# Sequence changes in a minibinder against a nuclear transport factor 2 family protein

The target is a nuclear transport factor 2 family protein from Acidimicrobiales.

Target sequence: MDAPNPEVTQAVVDRVLIDSLQRAYADGVTRRSWGDVASLFLPDATVSLDLVTRPSIELDGPDAIVGFIGPAVDDFEFFEFAIVNSYVDLWPGADPTLATSRVFMCELRVPRGSKERSDAFGRYDDTYRKVDGTWRIASRRYRSLARFPDGTIHPFGG

Starting binder sequence: SNKGWSYEERLGYFLEDVAKAFKRRGRKLRELKEEGNATPEAVEEVLAKLLNVLKILYKIFQQ

Co-folded model of the target and the binder:
């Protein structure tokens, strides 16, 4: 019986760790635990929010990221973040400290004072870096794909 | 990237975002009062968070 290929073993570990990181984000925003969410980003991480119908919003660093998102989520009495599907690409350029992903996600929401859902569907294009054995989000581009009930649909976000 | 957006459009959205930030904080203060939790510390935290959000929004506008 041959010993496991170390590169294959490390790929499995890294994929599991990045999946866990993505799930930690979904969990943290749903619980509105902004300290937990901030810890998932590198100190120099950036987020670009492309809502299509307005100028993109550029956020630098974990404090700006959660300081912007937190109040926005507070508009909703009900808020759940769901990962619809995630595709992870490990080690671009053969660099074992890098990874990227394409995440289709949605926010299932009910605004405060409303009886109607206000769902947002989007796509994350993320990059990750492994620093001192820990994977964290290095950059994220959010692109809005659809919002309901307003009926606005932007396939592939910009 | 903000390609194709005029200064006036960017200013408009900035002002809308500022207005939302104030509305959110006003609602939070009313909720604290209704819940019997409007301690000086809780009120100060709401105001501190408002100031922080405004700083973030202004930095975004300057981009």
């Amino acid at each position: 019986m041959d010993a496991p290929n170390p590169e294959v073993t490390q790929a499995v570990v890294d994929r599991v760790l990045i999946d866990s990181l993505q799930r930690a984000y979904a969990d943290g925003v749903t619980r509105r635990s902004w300290g937990d969410v901030a810890s998932l980003f590198l100190p120099d991480a950036t987020v670009s929010l492309d809502l299509v119908t307005r100028p993109s919003i550029e956020l630098d660093g974990p404090d700006a990221i959660v300081g912007f998102i937190g109040p926005a989520v507070d508009d909703f009495e009900f808020f759940e973040f769901a990962i619809v599907n995630s595709y992870v690409d490990l080690w671009p350029g053969a660099d074992p400290t890098l990874a990227t992903s394409r995440v289709f996600m949605c926010e299932l929401r009910v605004p405060r004072g409303s009886k109607e859902r206000s769902d947002a569907f989007g796509r994350y294009d993320d990059t990750y870096r492994k620093v001192d054995g820990t994977w964290r989000i290095a950059s994220r581009r959010y692109r809005s794909l659809a919002r309901f009930p307003d009926g606005t649909i932007h396939p592939f976000g910009g | 990237s903000n390609k194709g957006w005029s200064y006036e459009e960017r200013l408009g959205y900035f002002l809308e975002d500022v207005a939302k930030a104030f509305k959110r904080r006003g609602r939070k203060l009313r909720e604290l009062k209704e819940e019997g939790n409007a301690t000086p510390e809780a009120v100060e935290e709401v105001l501190a968070k408002l100031l922080n959000v405004l700083k973030i929004l202004y930095k975004i506008f300057q981009q």

All structures and binding effects here are predicted by computation, not measured in experiments.

Trial 1. The starting binder, our first running best, receives R27Y, I56L and Q63Y, and the modelled interaction gets weaker. Originally, R27 in the binder's first helix forms a salt bridge with target D75, I56 in its second helix rests against target A64 and G67, and its terminal Q63 hydrogen-bonds to the backbone of target E58. Tyrosine cannot keep the salt bridge, but the variant has no reliable placement on the target, and no single replacement can be blamed.

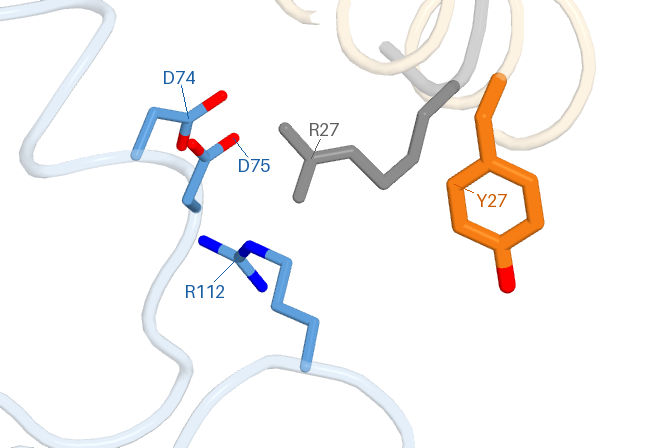
Binder R27Y is overlaid on the earlier design's pose, with the old side chain in gray, the new one in orange, and target D74, D75 and R112 in blue. Only one of the repeated predictions is pictured each time, with dashes for its possible hydrogen bonds; only those that persist from model to model count as bonds in the text.

Trial 2. R24I, in the binder's first helix, weakens the modelled interaction. The arginine lies against target P71, hydrogen-bonds to its backbone and pairs with target D75. The variant's contacts are uncertain, but an isoleucine side chain offers neither charge nor a hydrogen-bond donor, which probably matters here.

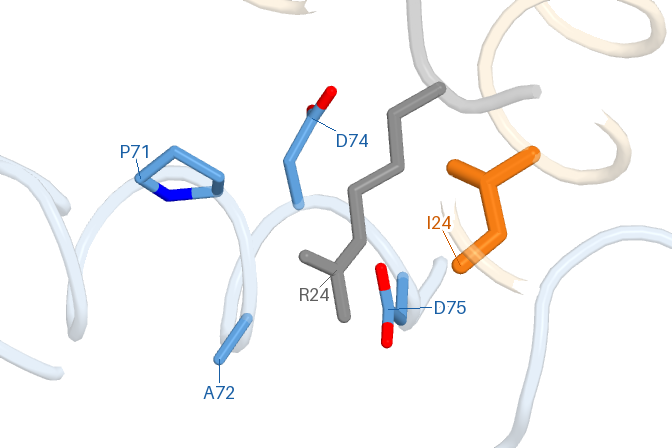
Binder R24I is shown with target P71, A72, D74 and D75.

Trial 3. With E31D in the same helix, the modelled interaction gets weaker. Binder E31 only grazes target R112, and aspartate keeps the charge on a shorter side chain. The variant cannot be placed with confidence, and so marginal a contact does not explain the loss.

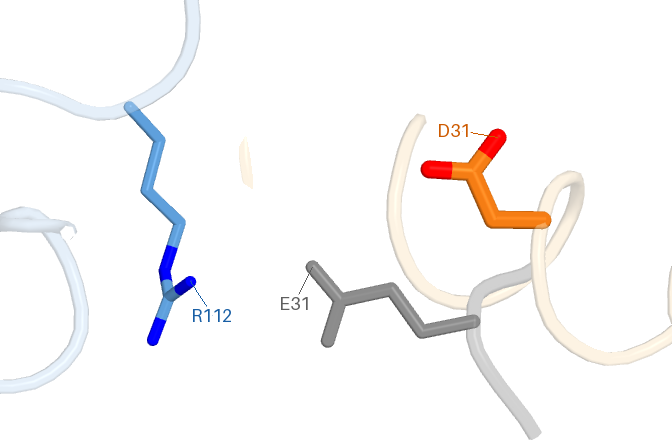
Binder E31D is shown with target R112.

Trial 4. The replacement D17G gives a weaker modelled interaction. Binder D17 forms a salt bridge from the first helix to target R54. Glycine removes the charge and tends to destabilize helices; either could contribute, although the variant's bound arrangement is unresolved.

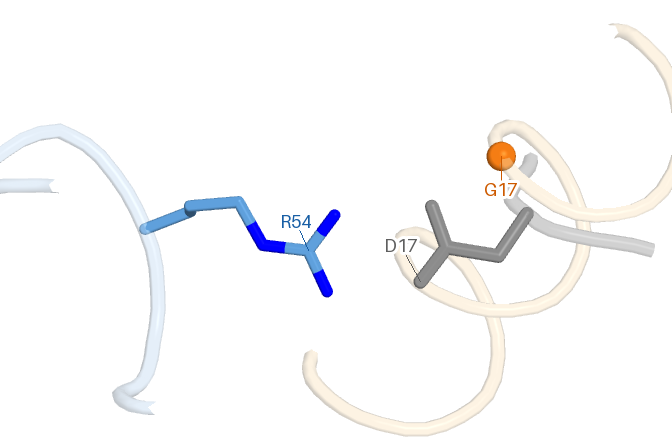
Binder D17G is overlaid on the earlier design's pose, with target R54.

Trial 5. W5F, in the binder's opening loop, makes the modelled interaction weaker. Tryptophan spreads across target loop residues T53, R54 and P55. The smaller phenylalanine ring may cover this stretch less well, but there is no dependable pose to confirm it.

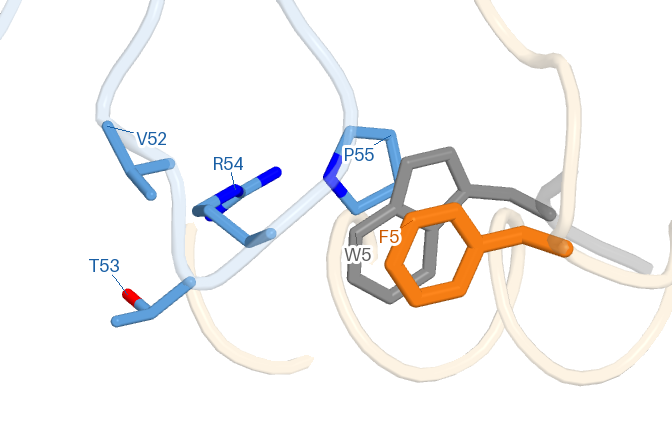
Binder W5F is overlaid on the earlier design's pose, with target V52, T53, R54 and P55.

Trial 6. N2L, R27K and E31D together weaken the modelled interaction. Binder loop residue N2 touches target P55 and hydrogen-bonds to the backbone of target S56, a bond leucine's side chain cannot make. The other replacements keep their charges but shorten their reach. The new contacts are uncertain, and since E31D is unfavorable alone, this says little about N2L or R27K.

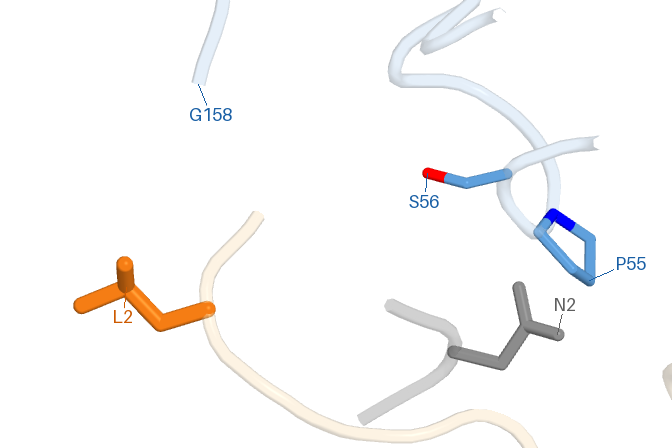
Binder N2L is overlaid on the earlier design's pose, with target P55, S56 and G158.

Trial 7. Combining R27L, I56V and L57I leaves the modelled interaction weaker. The binder gives up the charge facing target D75 and reshapes the nonpolar side chains that meet target A64, G67 and F68. Lost attraction or poorer fit could be responsible, but no trustworthy pose emerges. The starting design remains the running best.

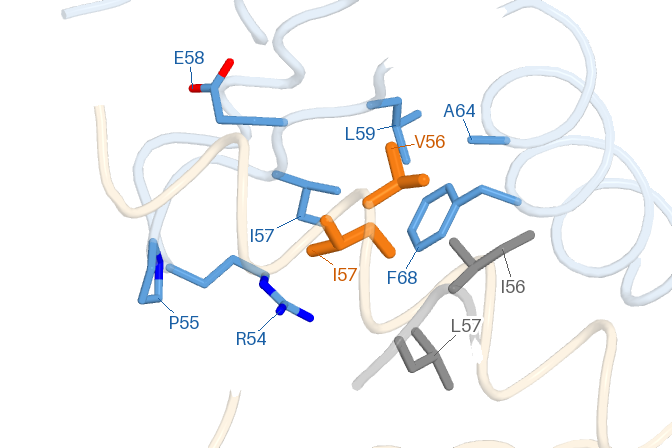
Binder I56V and L57I are overlaid on the earlier design's pose, with target residues including I57, L59, A64 and F68.

Trial 8. With V53E in the binder's second helix, the modelled interaction gets much stronger. Both valine and glutamate sit against target P71, so the contacts do not explain the gain. Glutamate may keep its methylene groups on the proline ring while exposing its charge to water. This variant becomes the running best.

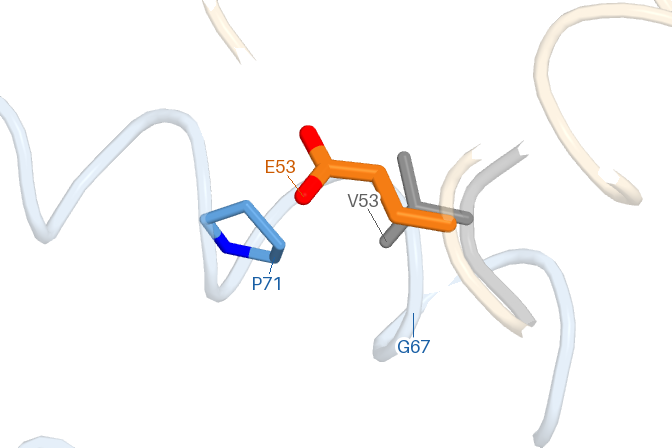
Binder V53E is shown with target G67 and P71.

Trial 9. Adding R25F in the binder's first helix strengthens the modelled interaction. The arginine only brushes target P71, and phenylalanine makes no consistent contact with the target. Elsewhere, binder I56 gains contact with target F68, so the benefit may be indirect, perhaps through a shift in how the helices sit. R25F joins V53E in the running best.

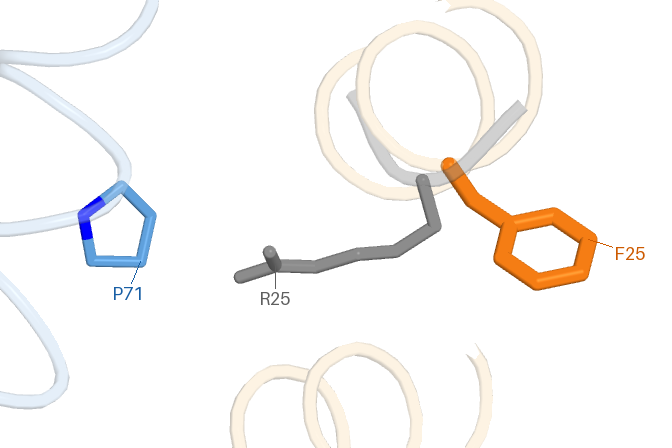
Binder R25F is shown with target P71.

Trial 10. After W5Y, D17Q and Q63Y, the modelled interaction is much weaker. Binder Y5 still covers target T53, R54 and P55, and adds hydrogen bonds to the backbone of target V52 and R54. However, neutral Q17 loses the salt bridge to target R54 and merely skims target F68, while Y63 loses the hold on target E58. Binder Y13 also loses its hydrogen bond to the target T53 backbone and its contact with target P55. These losses appear to outweigh the new bonds, though the replacements cannot be judged separately here.

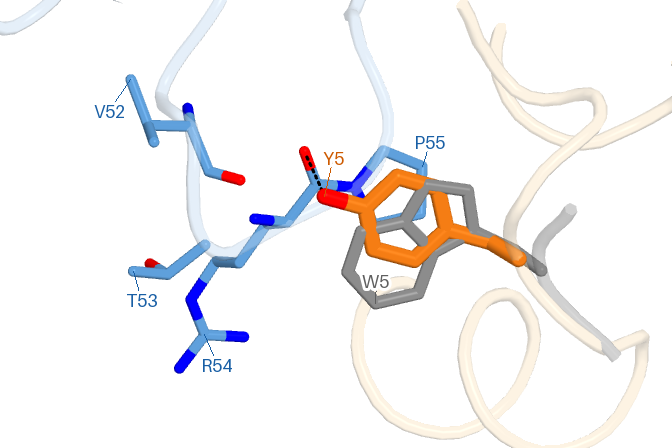
Binder W5Y is shown with target V52, T53, R54 and P55.

Trial 11. Y13F, K28H and L57A together make the modelled interaction stronger. In the binder's first helix, F13 stays against target R54 and P55 but lacks the hydroxyl to bond with the target T53 backbone, and H28 hydrogen-bonds to target D74 in place of lysine's salt bridge. In the second helix, A57 no longer reaches target F68, and I60 loses contact with target L59. These changes are mostly losses and do not account for the gain, nor can any one replacement take the credit. All three enter the running best.

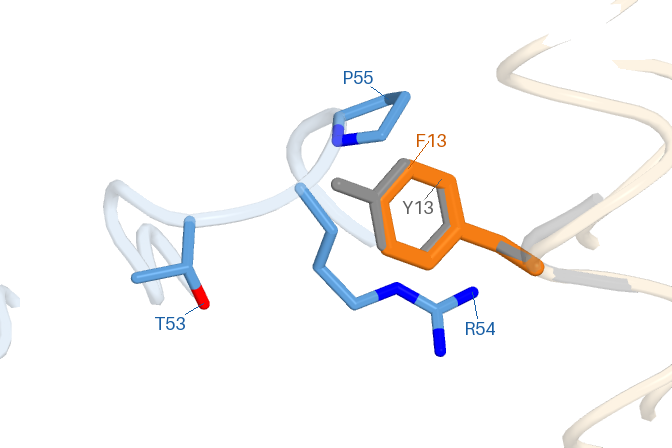
Binder Y13F is shown with target T53, R54 and P55.

Trial 12. N2S leaves the modelled interaction about the same. In the running best, binder N2 no longer has the steady contacts it makes in the starting design, and serine only grazes target P55. There seems to be little at stake in this exchange, and it is not kept.

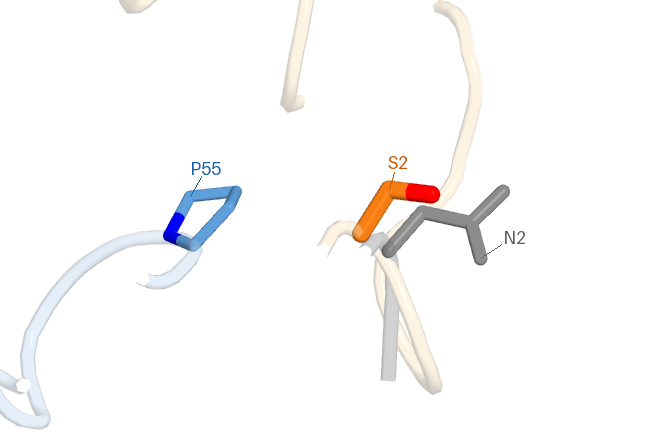
Binder N2S is shown with target P55.

Trial 13. Tried alone, Q63Y weakens the modelled interaction. The binder's last residue still lies against target E58 but no longer hydrogen-bonds to its backbone. Binder I60 regains contact with target L59, apparently without making up the difference. A useful role for glutamine's amide would also fit trials 1 and 10.

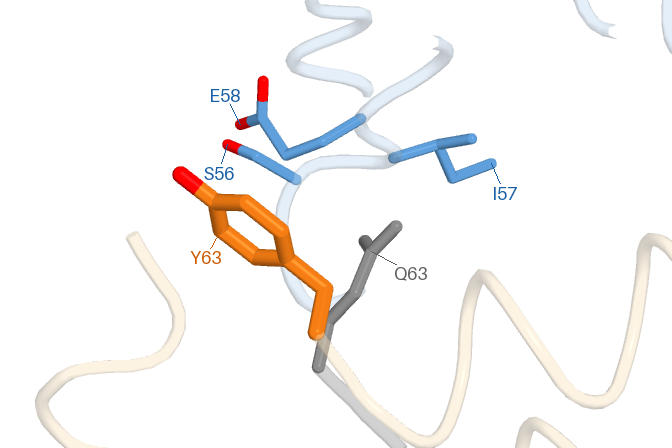
Binder Q63Y is shown with target S56, I57 and E58.

Trial 14. With K20G in the binder's first helix, the modelled interaction is essentially unchanged. Neither lysine nor glycine engages the target consistently, which may explain the tolerance. Binder R24 loses its hydrogen bond to the target P71 backbone and gains contact with target D74. The running best keeps K20.

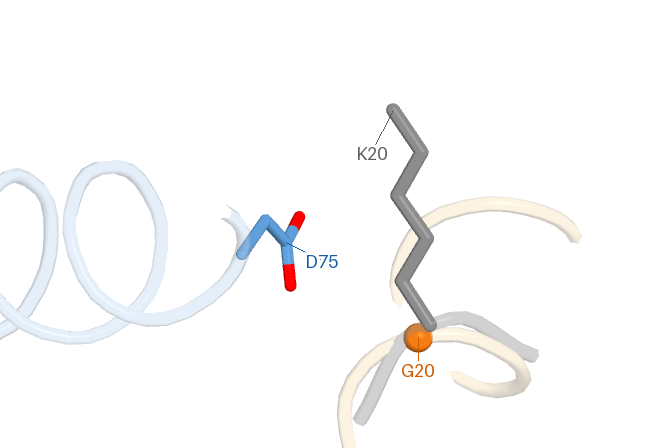
Binder K20G is shown with target D75.

Trial 15. The replacement R27N yields a weaker modelled interaction. In the running best, binder R27 forms a salt bridge with target D74, rather than D75, and hydrogen-bonds to the D74 backbone. It also lies against the positively charged target R112. The shorter, neutral asparagine holds none of these contacts, suggesting that arginine's interactions are worth more than the nearby repulsion costs.

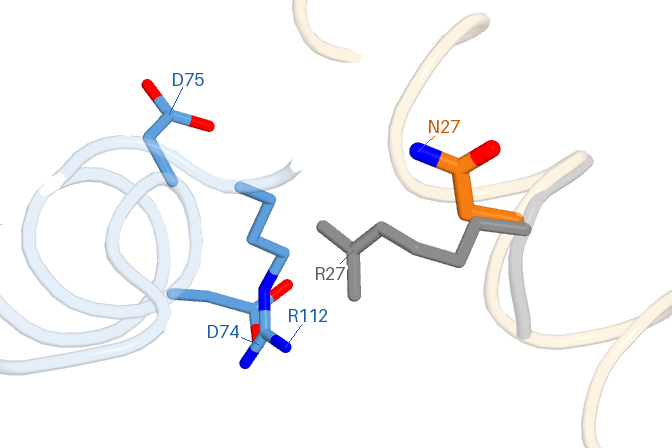
Binder R27N is shown with target D74, D75 and R112.

Trial 16. R24K makes the modelled interaction much weaker. Lysine keeps the salt bridge to target D75 and the hydrogen bond to the target P71 backbone, but loses the close fit against that proline. Binder R27 also loses its hydrogen bond to the target D74 backbone. Together with R24I, this suggests that the site favors charge combined with arginine's broad, flat guanidinium group.

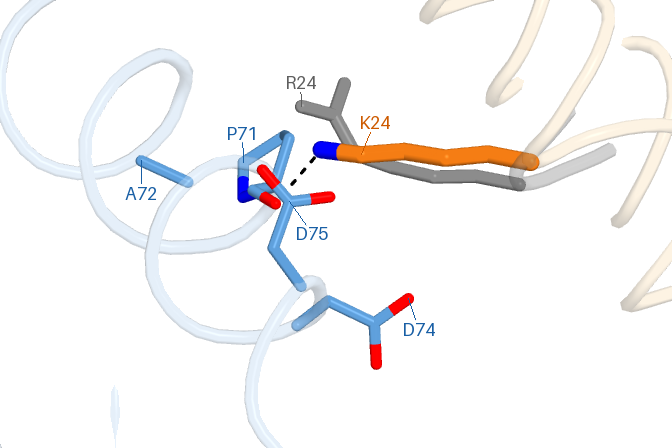
Binder R24K is shown with target P71, A72, D74 and D75.

The overall best is the design from trial 11, carrying Y13F, R25F, K28H, V53E and L57A. Its modelled interaction is much stronger than that of the starting design, and its interface is predicted with confidence.

Final binder sequence: SNKGWSYEERLGFFLEDVAKAFKRFGRHLRELKEEGNATPEAVEEVLAKLLNELKIAYKIFQQ

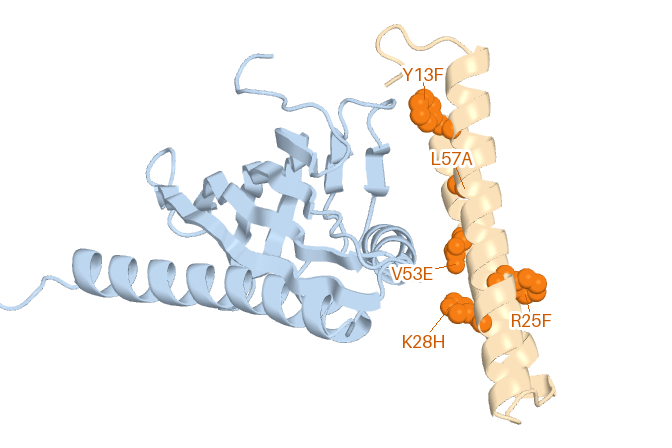
The whole final complex is shown with the target in pale blue, the binder in pale orange, and side chains that differ from the start as orange spheres.

Around target P71, D74 and D75, the predictions favor arginines at binder positions 24 and 27, and even lysine is a poor substitute at 24. Along the target's T53 to P55 loop, they favor a large aromatic side chain at binder position 5 and an acidic one at 17 to pair with target R54, with the ring of binder F13 alongside. The single replacements at 5 and 17 lack reliable poses, so the reasons there are less certain. Binder I56 and I60 supply nonpolar contact around target F68, while glutamine is preferred to tyrosine at binder position 63, where it bonds to the target E58 backbone.

The predictions also favor glutamate at binder position 53, strongly, and phenylalanine at 25, although direct contacts explain neither. Y13F, K28H and L57A are supported only as a set. The changes to avoid, by these predictions, are removing the charge at binder positions 17, 24 or 27, shrinking the ring at 5, and giving up the amide at 63. Conservative replacements need the same caution, since W5F, E31D and R24K each weaken the modelled interaction.